# A nanobody against small ribosomal subunit protein uS8

The target is small ribosomal subunit protein uS8 from Candidatus Tremblaya phenacola.

Target sequence: MNRDSVSILLTNIRNAQATKKVQVVVPFTEIICSILRTLKREGYINTFFVCSSSKRHLKIVIVLKYMDDKPVISCITQISKPGLRVYTKHTNIKPHLNGLGITILATSKGTITDKLAKKLNVGGEVICHIS

Starting nanobody, numbered sequentially along the chain: QVQLVESGGGLVQAGGSLRLSCTASGRTSSILFTAWFRQAPGKEREFLATVDPIEDSIYYMDSVKGRFTISRDKGKNTVYLQMDSLKPEDTAVYYCTAIARGRGPEAYWGQGTQVTVSS

Co-folded model of the target and the binder:
């Protein structure tokens, strides 16, 4: 049984940052791409790109971002997990760390930040907190 | 199925310019990403740049940043690679690639176009 792709993403980022790697690789999924687009837009990573080692074995290469030799991503916490999904209504969205971090939500309007979800009056699945 | 055709390669003197194109056909609505790679003789394939059509954004590797520019014609399903200030080290076969949805996500490659930069 394959592990949750979000869990794989977070583990691989933490491990790569602990050894100060420039890049980290995860298996390709569309949900991970949507999360990474939001991280790039919010300035937590430099970029990501998709490549393959074979026709069907696709991978995502994430170009990590550091400032003053410290990772820009200081903490990532998975919230919604297989077997225990977590949802919130737009009225219950609170800024993560009073706006010093972000919450990524999967919504009907896409995989977006807590700030944008509140602006669009949409709720959804609470994927993770990032600071 | 997606088919990719590169064109625009050729011989150019150092300091010159070329514009490559990559035209996609078939189920082009299934394309999730496109990218450019090159392979010099005796070397492994080198990733150069990627296009995220959802973000309408482009990422360049440092080796080509500032010299290569990608543009798109969505109506023609074509991605262009404008290569300026070419150096002999840029001599390679240039490949366009796409990641596309099918029975599962798959990678597609064009046949490549030769670029030769002479001094």

All structures and outcomes here are computed predictions, and none is a laboratory measurement.

## Tyr59 to Gly

Changing the binder's Tyr59 to Gly in CDR2 makes the modelled interaction stronger. The tyrosine rests against target Thr47, whereas glycine only grazes Thr47 and Lys40. The backbone of binder Ile58 gains a hydrogen bond to that lysine, so removing the ring may let the strand settle closer. This variant becomes the running best.

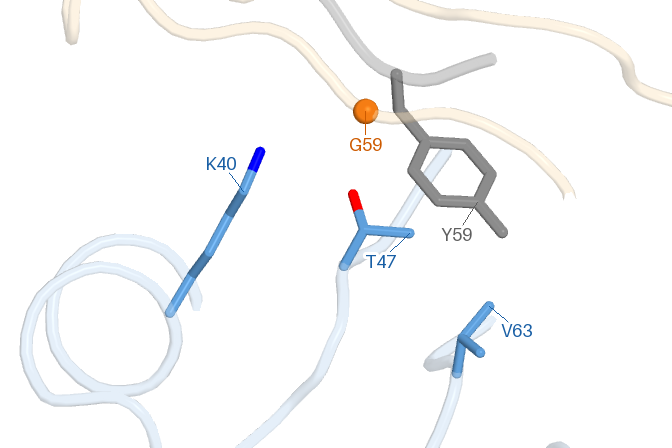
Tyr59 to Gly near target Lys40 and Thr47, with the old side chain gray, the new one orange and target residues blue. The close-ups each come from a single predicted structure, whose polar contacts are dashed; a bond that most other predictions lack is treated as absent in the text.

## Pro53 to Phe, Gly59 to Tyr and Ala107 to Asn

With these three edits the nanobody is more likely to bind, by the model, and all are carried forward. In CDR3, Ala107 offers a backbone hydrogen bond to target Lys55; Asn107 bonds to the backbone of target Ser52 and Ser54 and lies against Lys55 and Leu58. An amide suits a loop with exposed peptide groups.

The restored Tyr59 touches target Thr47 and Phe49, while the binder's Ile58 loses its new hydrogen bond. Position 53 makes no lasting contact with either side chain. The gain cannot be assigned to any single edit.

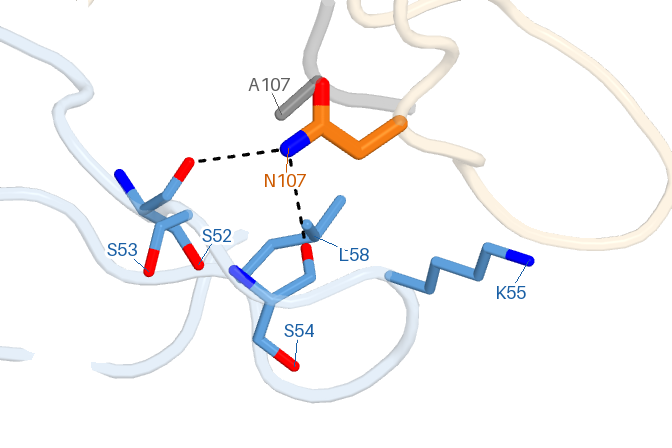
Ala107 to Asn beside target Ser52, Ser54, Lys55 and Leu58.

## Pro105 to Val

Replacing Pro105 with Val in CDR3 is predicted to be harmless, without being helpful. Both small nonpolar side chains sit against target Phe28 and Leu58, which probably explains the tolerance, although binder Ile99 loses touch with Phe28. The running best keeps proline.

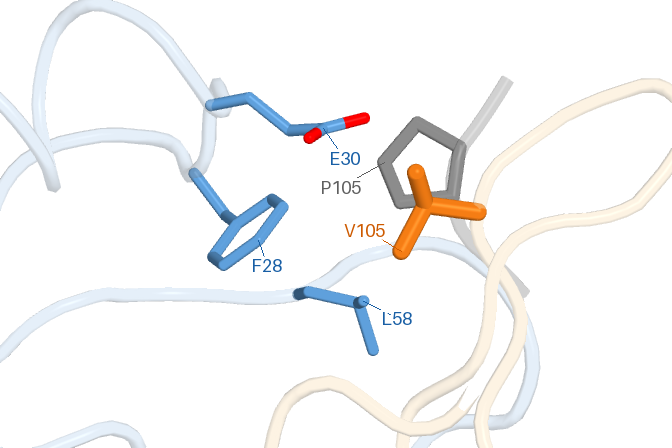
Pro105 to Val next to target Phe28 and Leu58.

## Glu55 to Asp

Shortening Glu55 to Asp in CDR2 is predicted to be helpful, and the variant becomes the running best. Either acid lies against target Arg37 and forms a salt bridge with Lys40, so the contacts do not explain the gain. The shorter chain may hold its charge in place with less freedom to lose.

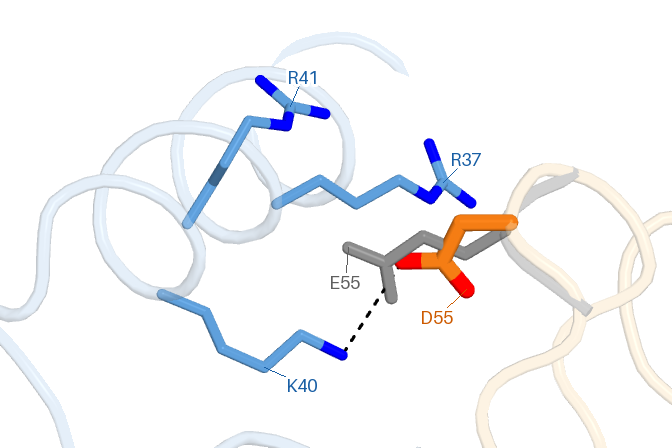
Glu55 to Asp among target Arg37, Lys40 and Arg41.

## Ser57 to Asp

The modelled interaction is about as strong when Ser57 in CDR2 becomes Asp. Serine's hydrogen bond to target Lys40 gives way to a salt bridge, and a hydrogen bond to target Thr47 appears. Since binder Asp55 already pairs with that lysine, another acid may add little. Serine stays.

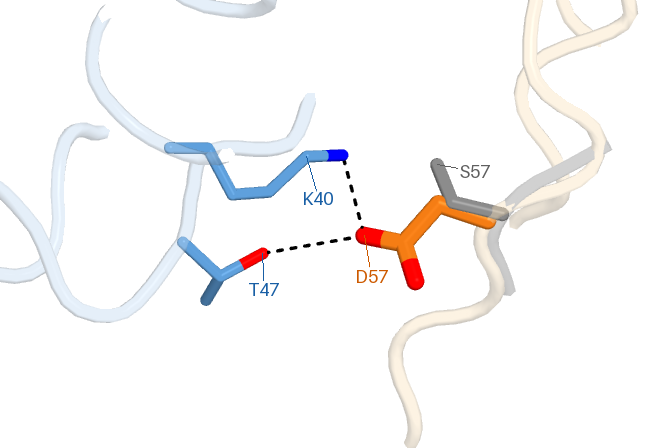
Ser57 to Asp facing target Lys40 and Thr47.

## Phe33 to Tyr

Turning Phe33 into Tyr in CDR1 makes the nanobody much less likely to bind, by the model, and the edit is dropped. Phenylalanine nestles among target Phe28, Cys33, Phe48 and Val50. Tyrosine gains a hydrogen bond to target Arg37 but loses Phe48. Its hydroxyl probably fits poorly in this nonpolar patch and displaces the ring.

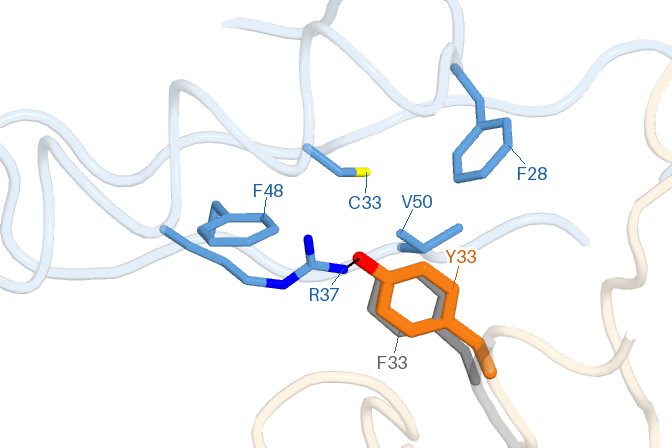
Phe33 to Tyr amid target Phe28, Cys33, Arg37, Phe48 and Val50.

## Asp55 to Trp

With Trp in place of Asp55, the modelled interaction gets much weaker. The indole lies against target Arg37 and Arg41, but the salt bridge to Lys40 disappears, as does binder Ser57's hydrogen bond to it. Aromatic contact with arginines seems a poor substitute for a compact acid, and Asp55 remains.

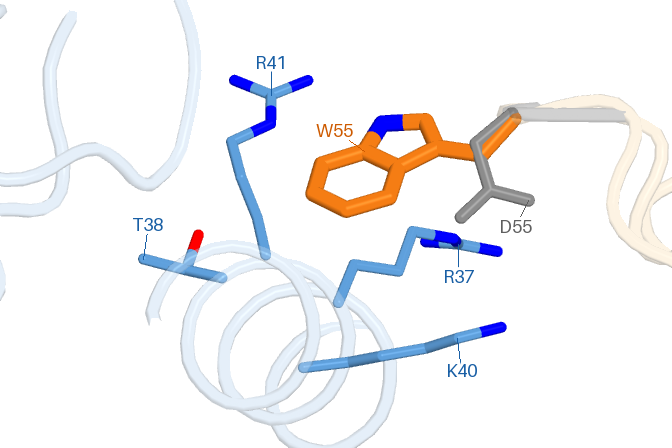
Asp55 to Trp near target Arg37, Lys40 and Arg41.

## Ser57 to Tyr

The edit of Ser57 to Tyr leaves the nanobody about as likely to bind, by the model. Tyrosine gives up the hydrogen bond to target Lys40, leaning on Lys40 and Thr47 and bonding to the latter. With Ser, Asp and Tyr performing alike, the position appears to have room for varied polar groups. The running best is unchanged.

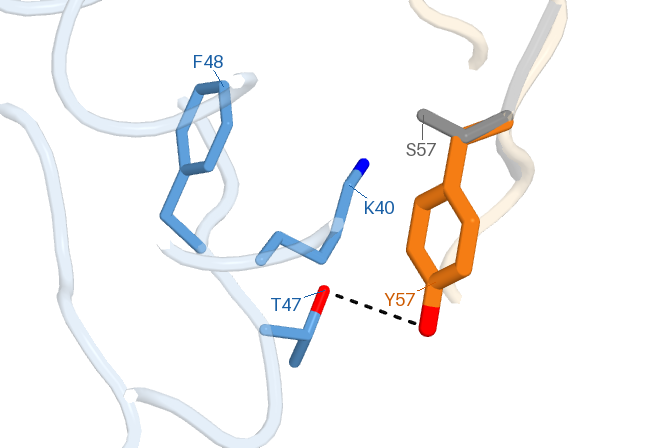
Ser57 to Tyr alongside target Lys40, Thr47 and Phe48.

## Asn107 to Pro

Substituting Pro for Asn107 is predicted to be harmful and is not kept. Asparagine's hydrogen bonds to the backbone of target Ser52, Ser54 and Lys55 vanish, leaving only contact with target Leu58. Proline has neither a polar side chain nor a backbone NH, a likely reason it cannot hold this loop. A new backbone bond from binder Gly102 to target Glu30 does not make up the loss.

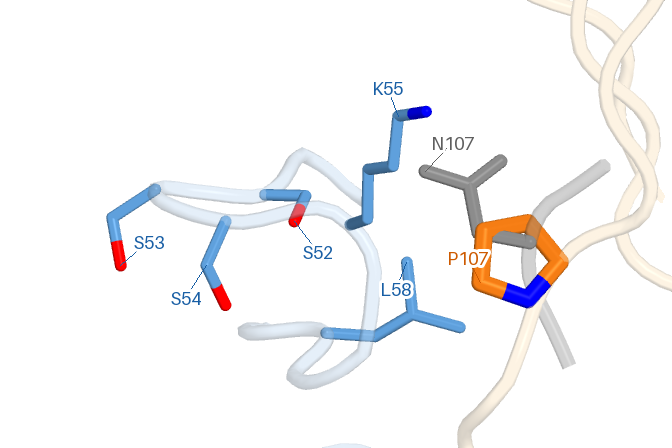
Asn107 to Pro by target Ser52, Ser54, Lys55 and Leu58.

## Phe33 to Ile, Ile54 to Gln and Ile99 to Met

Together these edits make binding far less likely, by the model, and none is retained. In the running best, Phe33 and CDR3's Ile99 share target Phe28 and Val50, while CDR2's Ile54 rests on target Arg37. The variant cannot be placed reliably on the target, so its contacts are unknown. Disturbed nonpolar packing is a plausible cause, but the edits cannot be separated.

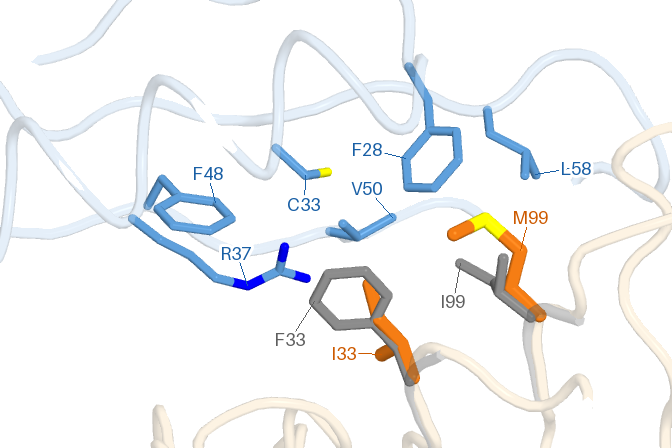
Phe33 to Ile and Ile99 to Met, overlaid on the earlier pose near target Phe28, Cys33, Val50 and Leu58.

## Asp52 to Trp

Exchanging Asp52 for Trp in CDR2 is predicted to be very harmful. Aspartate forms a salt bridge with target Arg37; with tryptophan, no trustworthy arrangement of the complex emerges. Lost charge and added bulk could both contribute. The running best keeps Asp52.

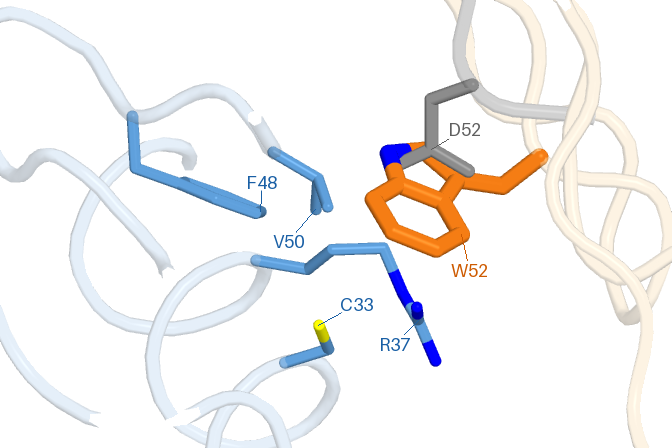
Asp52 to Trp near target Cys33, Arg37, Phe48 and Val50.

## Asp55 to Gln, Arg101 to Tyr and Glu106 to Tyr

The modelled interaction weakens sharply with this trio, which is set aside. Gln55 bonds to the backbone of target Arg37 but has no salt bridge to Lys40. In CDR3, Tyr101 still touches target Glu30 and Tyr106 touches target Lys55 and Arg56, yet the salt bridges to Glu30 and Arg56 are gone. Lost charge pairing probably matters, though this variant cannot show where.

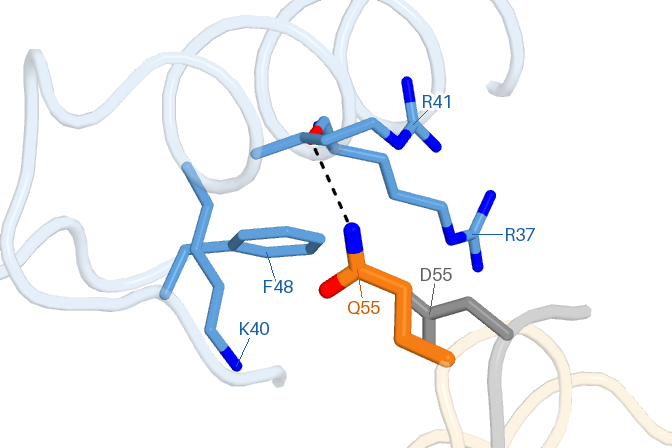
Asp55 to Gln among target Arg37, Lys40 and Arg41.

## Asp52 to Glu

Lengthening Asp52 to Glu makes the nanobody less likely to bind, by the model. The salt bridge to target Arg37 survives, but binder Phe33 loses target Phe48, and binder Asp55 loses both Arg37 and Lys40. The extra methylene seems to push neighbors out of position, suggesting that size matters as well as charge. Aspartate is retained.

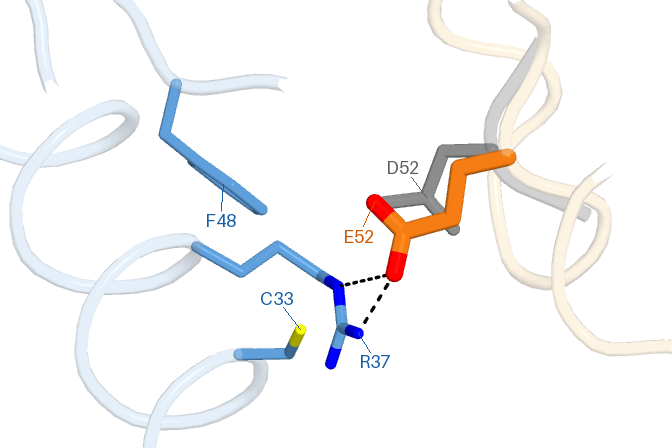
Asp52 to Glu beside target Cys33, Arg37 and Phe48.

## Ile54 to Gly, Asp55 to Tyr and Pro105 to Leu

This combination is predicted to be strongly harmful and is not carried forward. Gly54 keeps little of isoleucine's contact with target Arg37. Tyr55 trades the salt bridge with target Lys40 for contact and a hydrogen bond with Arg41, and Leu105 shifts from target Leu58 toward Glu30. The result resembles that of Trp55, though any of the edits could contribute.

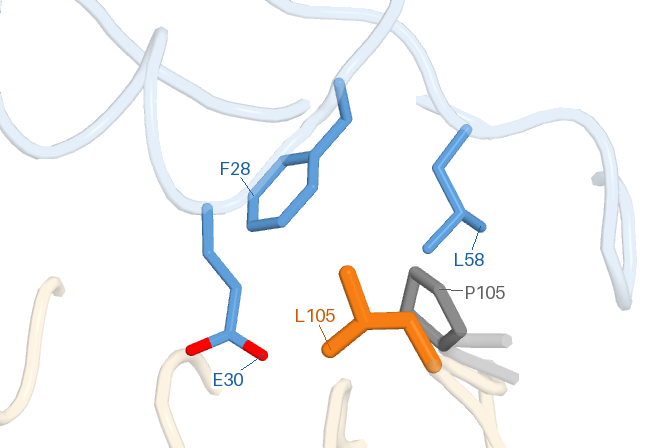
Pro105 to Leu near target Phe28, Glu30 and Leu58.

## Leu32 to Phe, Asp55 to Glu and Tyr59 to Val

These edits weaken the modelled interaction, so the running best stands. In CDR1, Phe32 keeps leucine's contact with target Glu30 but loses Phe28. Glu55 pairs with target Arg41 instead of Lys40, and Val59 reaches target Phe49 but not Thr47. Reversing the earlier helpful edit at position 55 may account for some of the decline.

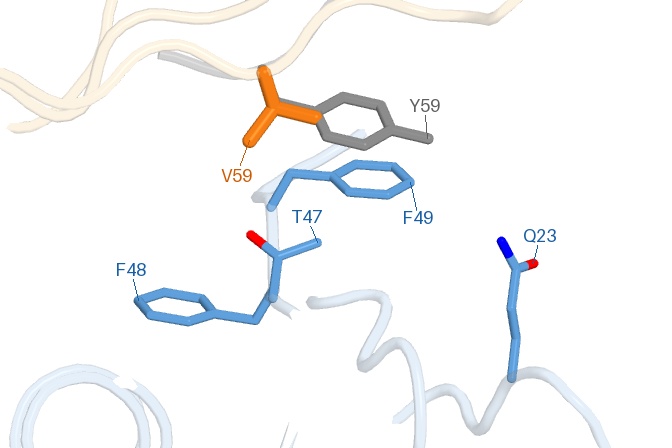
Tyr59 to Val facing target Thr47 and Phe49.

## Glu106 to Tyr

On its own, Glu106 to Tyr leaves the modelled interaction essentially unchanged. The salt bridge with target Arg56 is lost, and the ring lies along Lys55 and Arg56, which may compensate. This points to Gln55, Tyr101 or the combination as the trouble in the earlier variant containing Tyr106. Glutamate stays.

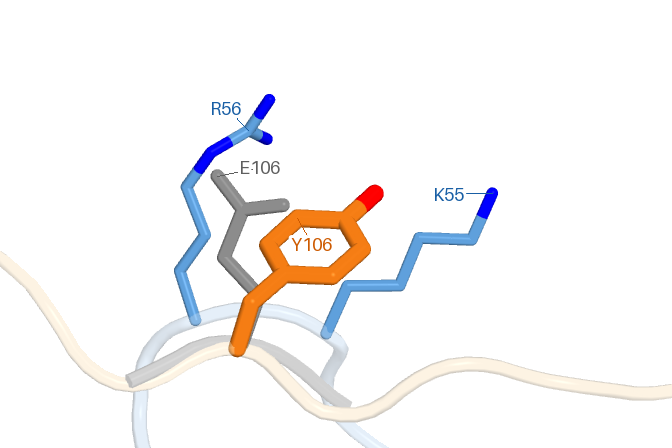
Glu106 to Tyr against target Lys55 and Arg56.

## Ile99 to Leu

Swapping Ile99 for Leu leaves the nanobody far less likely to bind, by the model. Leucine keeps target Phe28 and Leu58 but no longer reaches Val50. The side chains are isomers, so shape is the likely cause: isoleucine's branch near the backbone may fill space that leucine leaves empty. The edit is discarded.

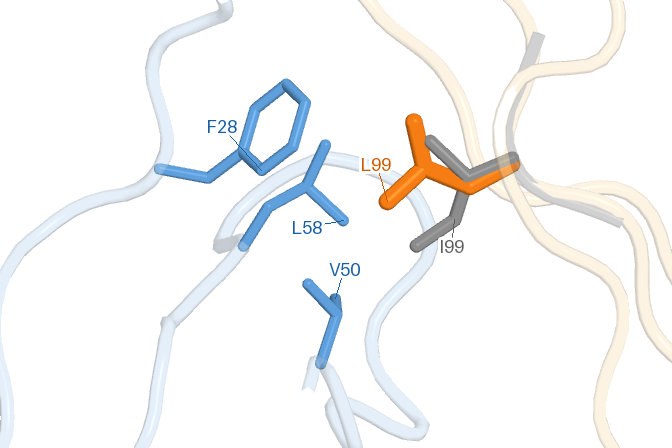
Ile99 to Leu among target Phe28, Val50 and Leu58.

## Ile58 to Thr, Pro105 to Val and Asn107 to Pro

Made together, these edits are predicted to be harmful, and none is adopted. Position 58 in CDR2 has no persistent target contact before or after. Val105 exchanges proline's nonpolar contacts for a backbone hydrogen bond with target Leu58, while Pro107 again loses the bonds to target Ser52, Ser54 and Lys55. Pro107 is the likeliest cause, since it is harmful alone and Val105 is not.

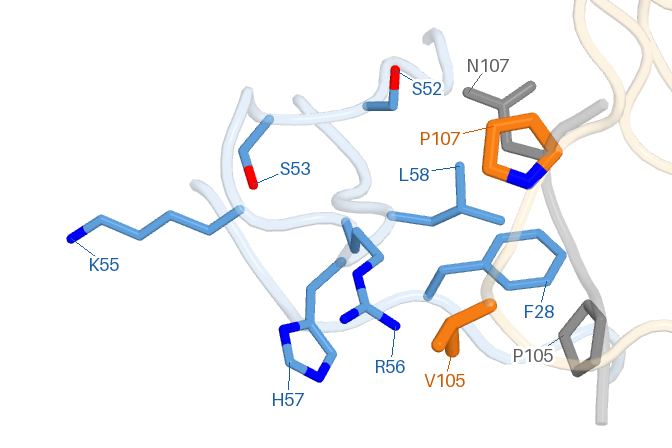
Asn107 to Pro and Pro105 to Val near target Phe28, Ser52, Lys55 and Leu58.

## The resulting design

The best design overall is the Glu55 to Asp variant, which also carries Pro53 to Phe and Ala107 to Asn, with Tyr59 restored. By the model, it is far more likely to bind than the starting nanobody, and its interface is predicted with confidence.

Final sequence: QVQLVESGGGLVQAGGSLRLSCTASGRTSSILFTAWFRQAPGKEREFLATVDFIDDSIYYMDSVKGRFTISRDKGKNTVYLQMDSLKPEDTAVYYCTAIARGRGPENYWGQGTQVTVSS

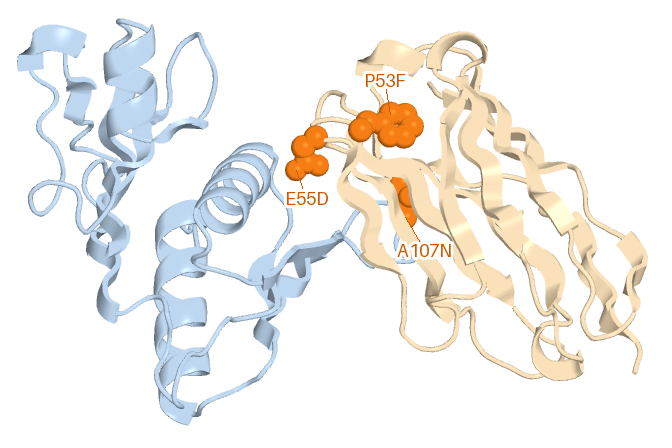
The whole final complex, with the target pale blue, the binder pale orange and side chains that differ from the start as orange spheres.

## What this target wants from a binder

The predictions favor closely fitted nonpolar side chains over target Phe28, Cys33, Phe48, Val50 and Leu58. Binder Phe33 and Ile99 supply them, and even Tyr33 or Leu99 is predicted to be very harmful.

Against target Arg37 and Lys40, the model prefers short acids at binder positions 52 and 55, with Glu poorer and Trp far poorer at both. Along the target loop from Ser52 to Lys55, it favors hydrogen bonding from position 107, as Asn provides, and disfavors Pro.

Binder positions 57, 105 and 106 are more forgiving, accepting Asp or Tyr, Val, and Tyr respectively, without predicted gain. Phe53, Ile54 and Arg101 are never edited alone, so their individual value remains open. Overall, the predictions favor preserving side-chain shape at the nonpolar patch and compact negative charge beside it, and avoiding edits that buy a new contact at the expense of either.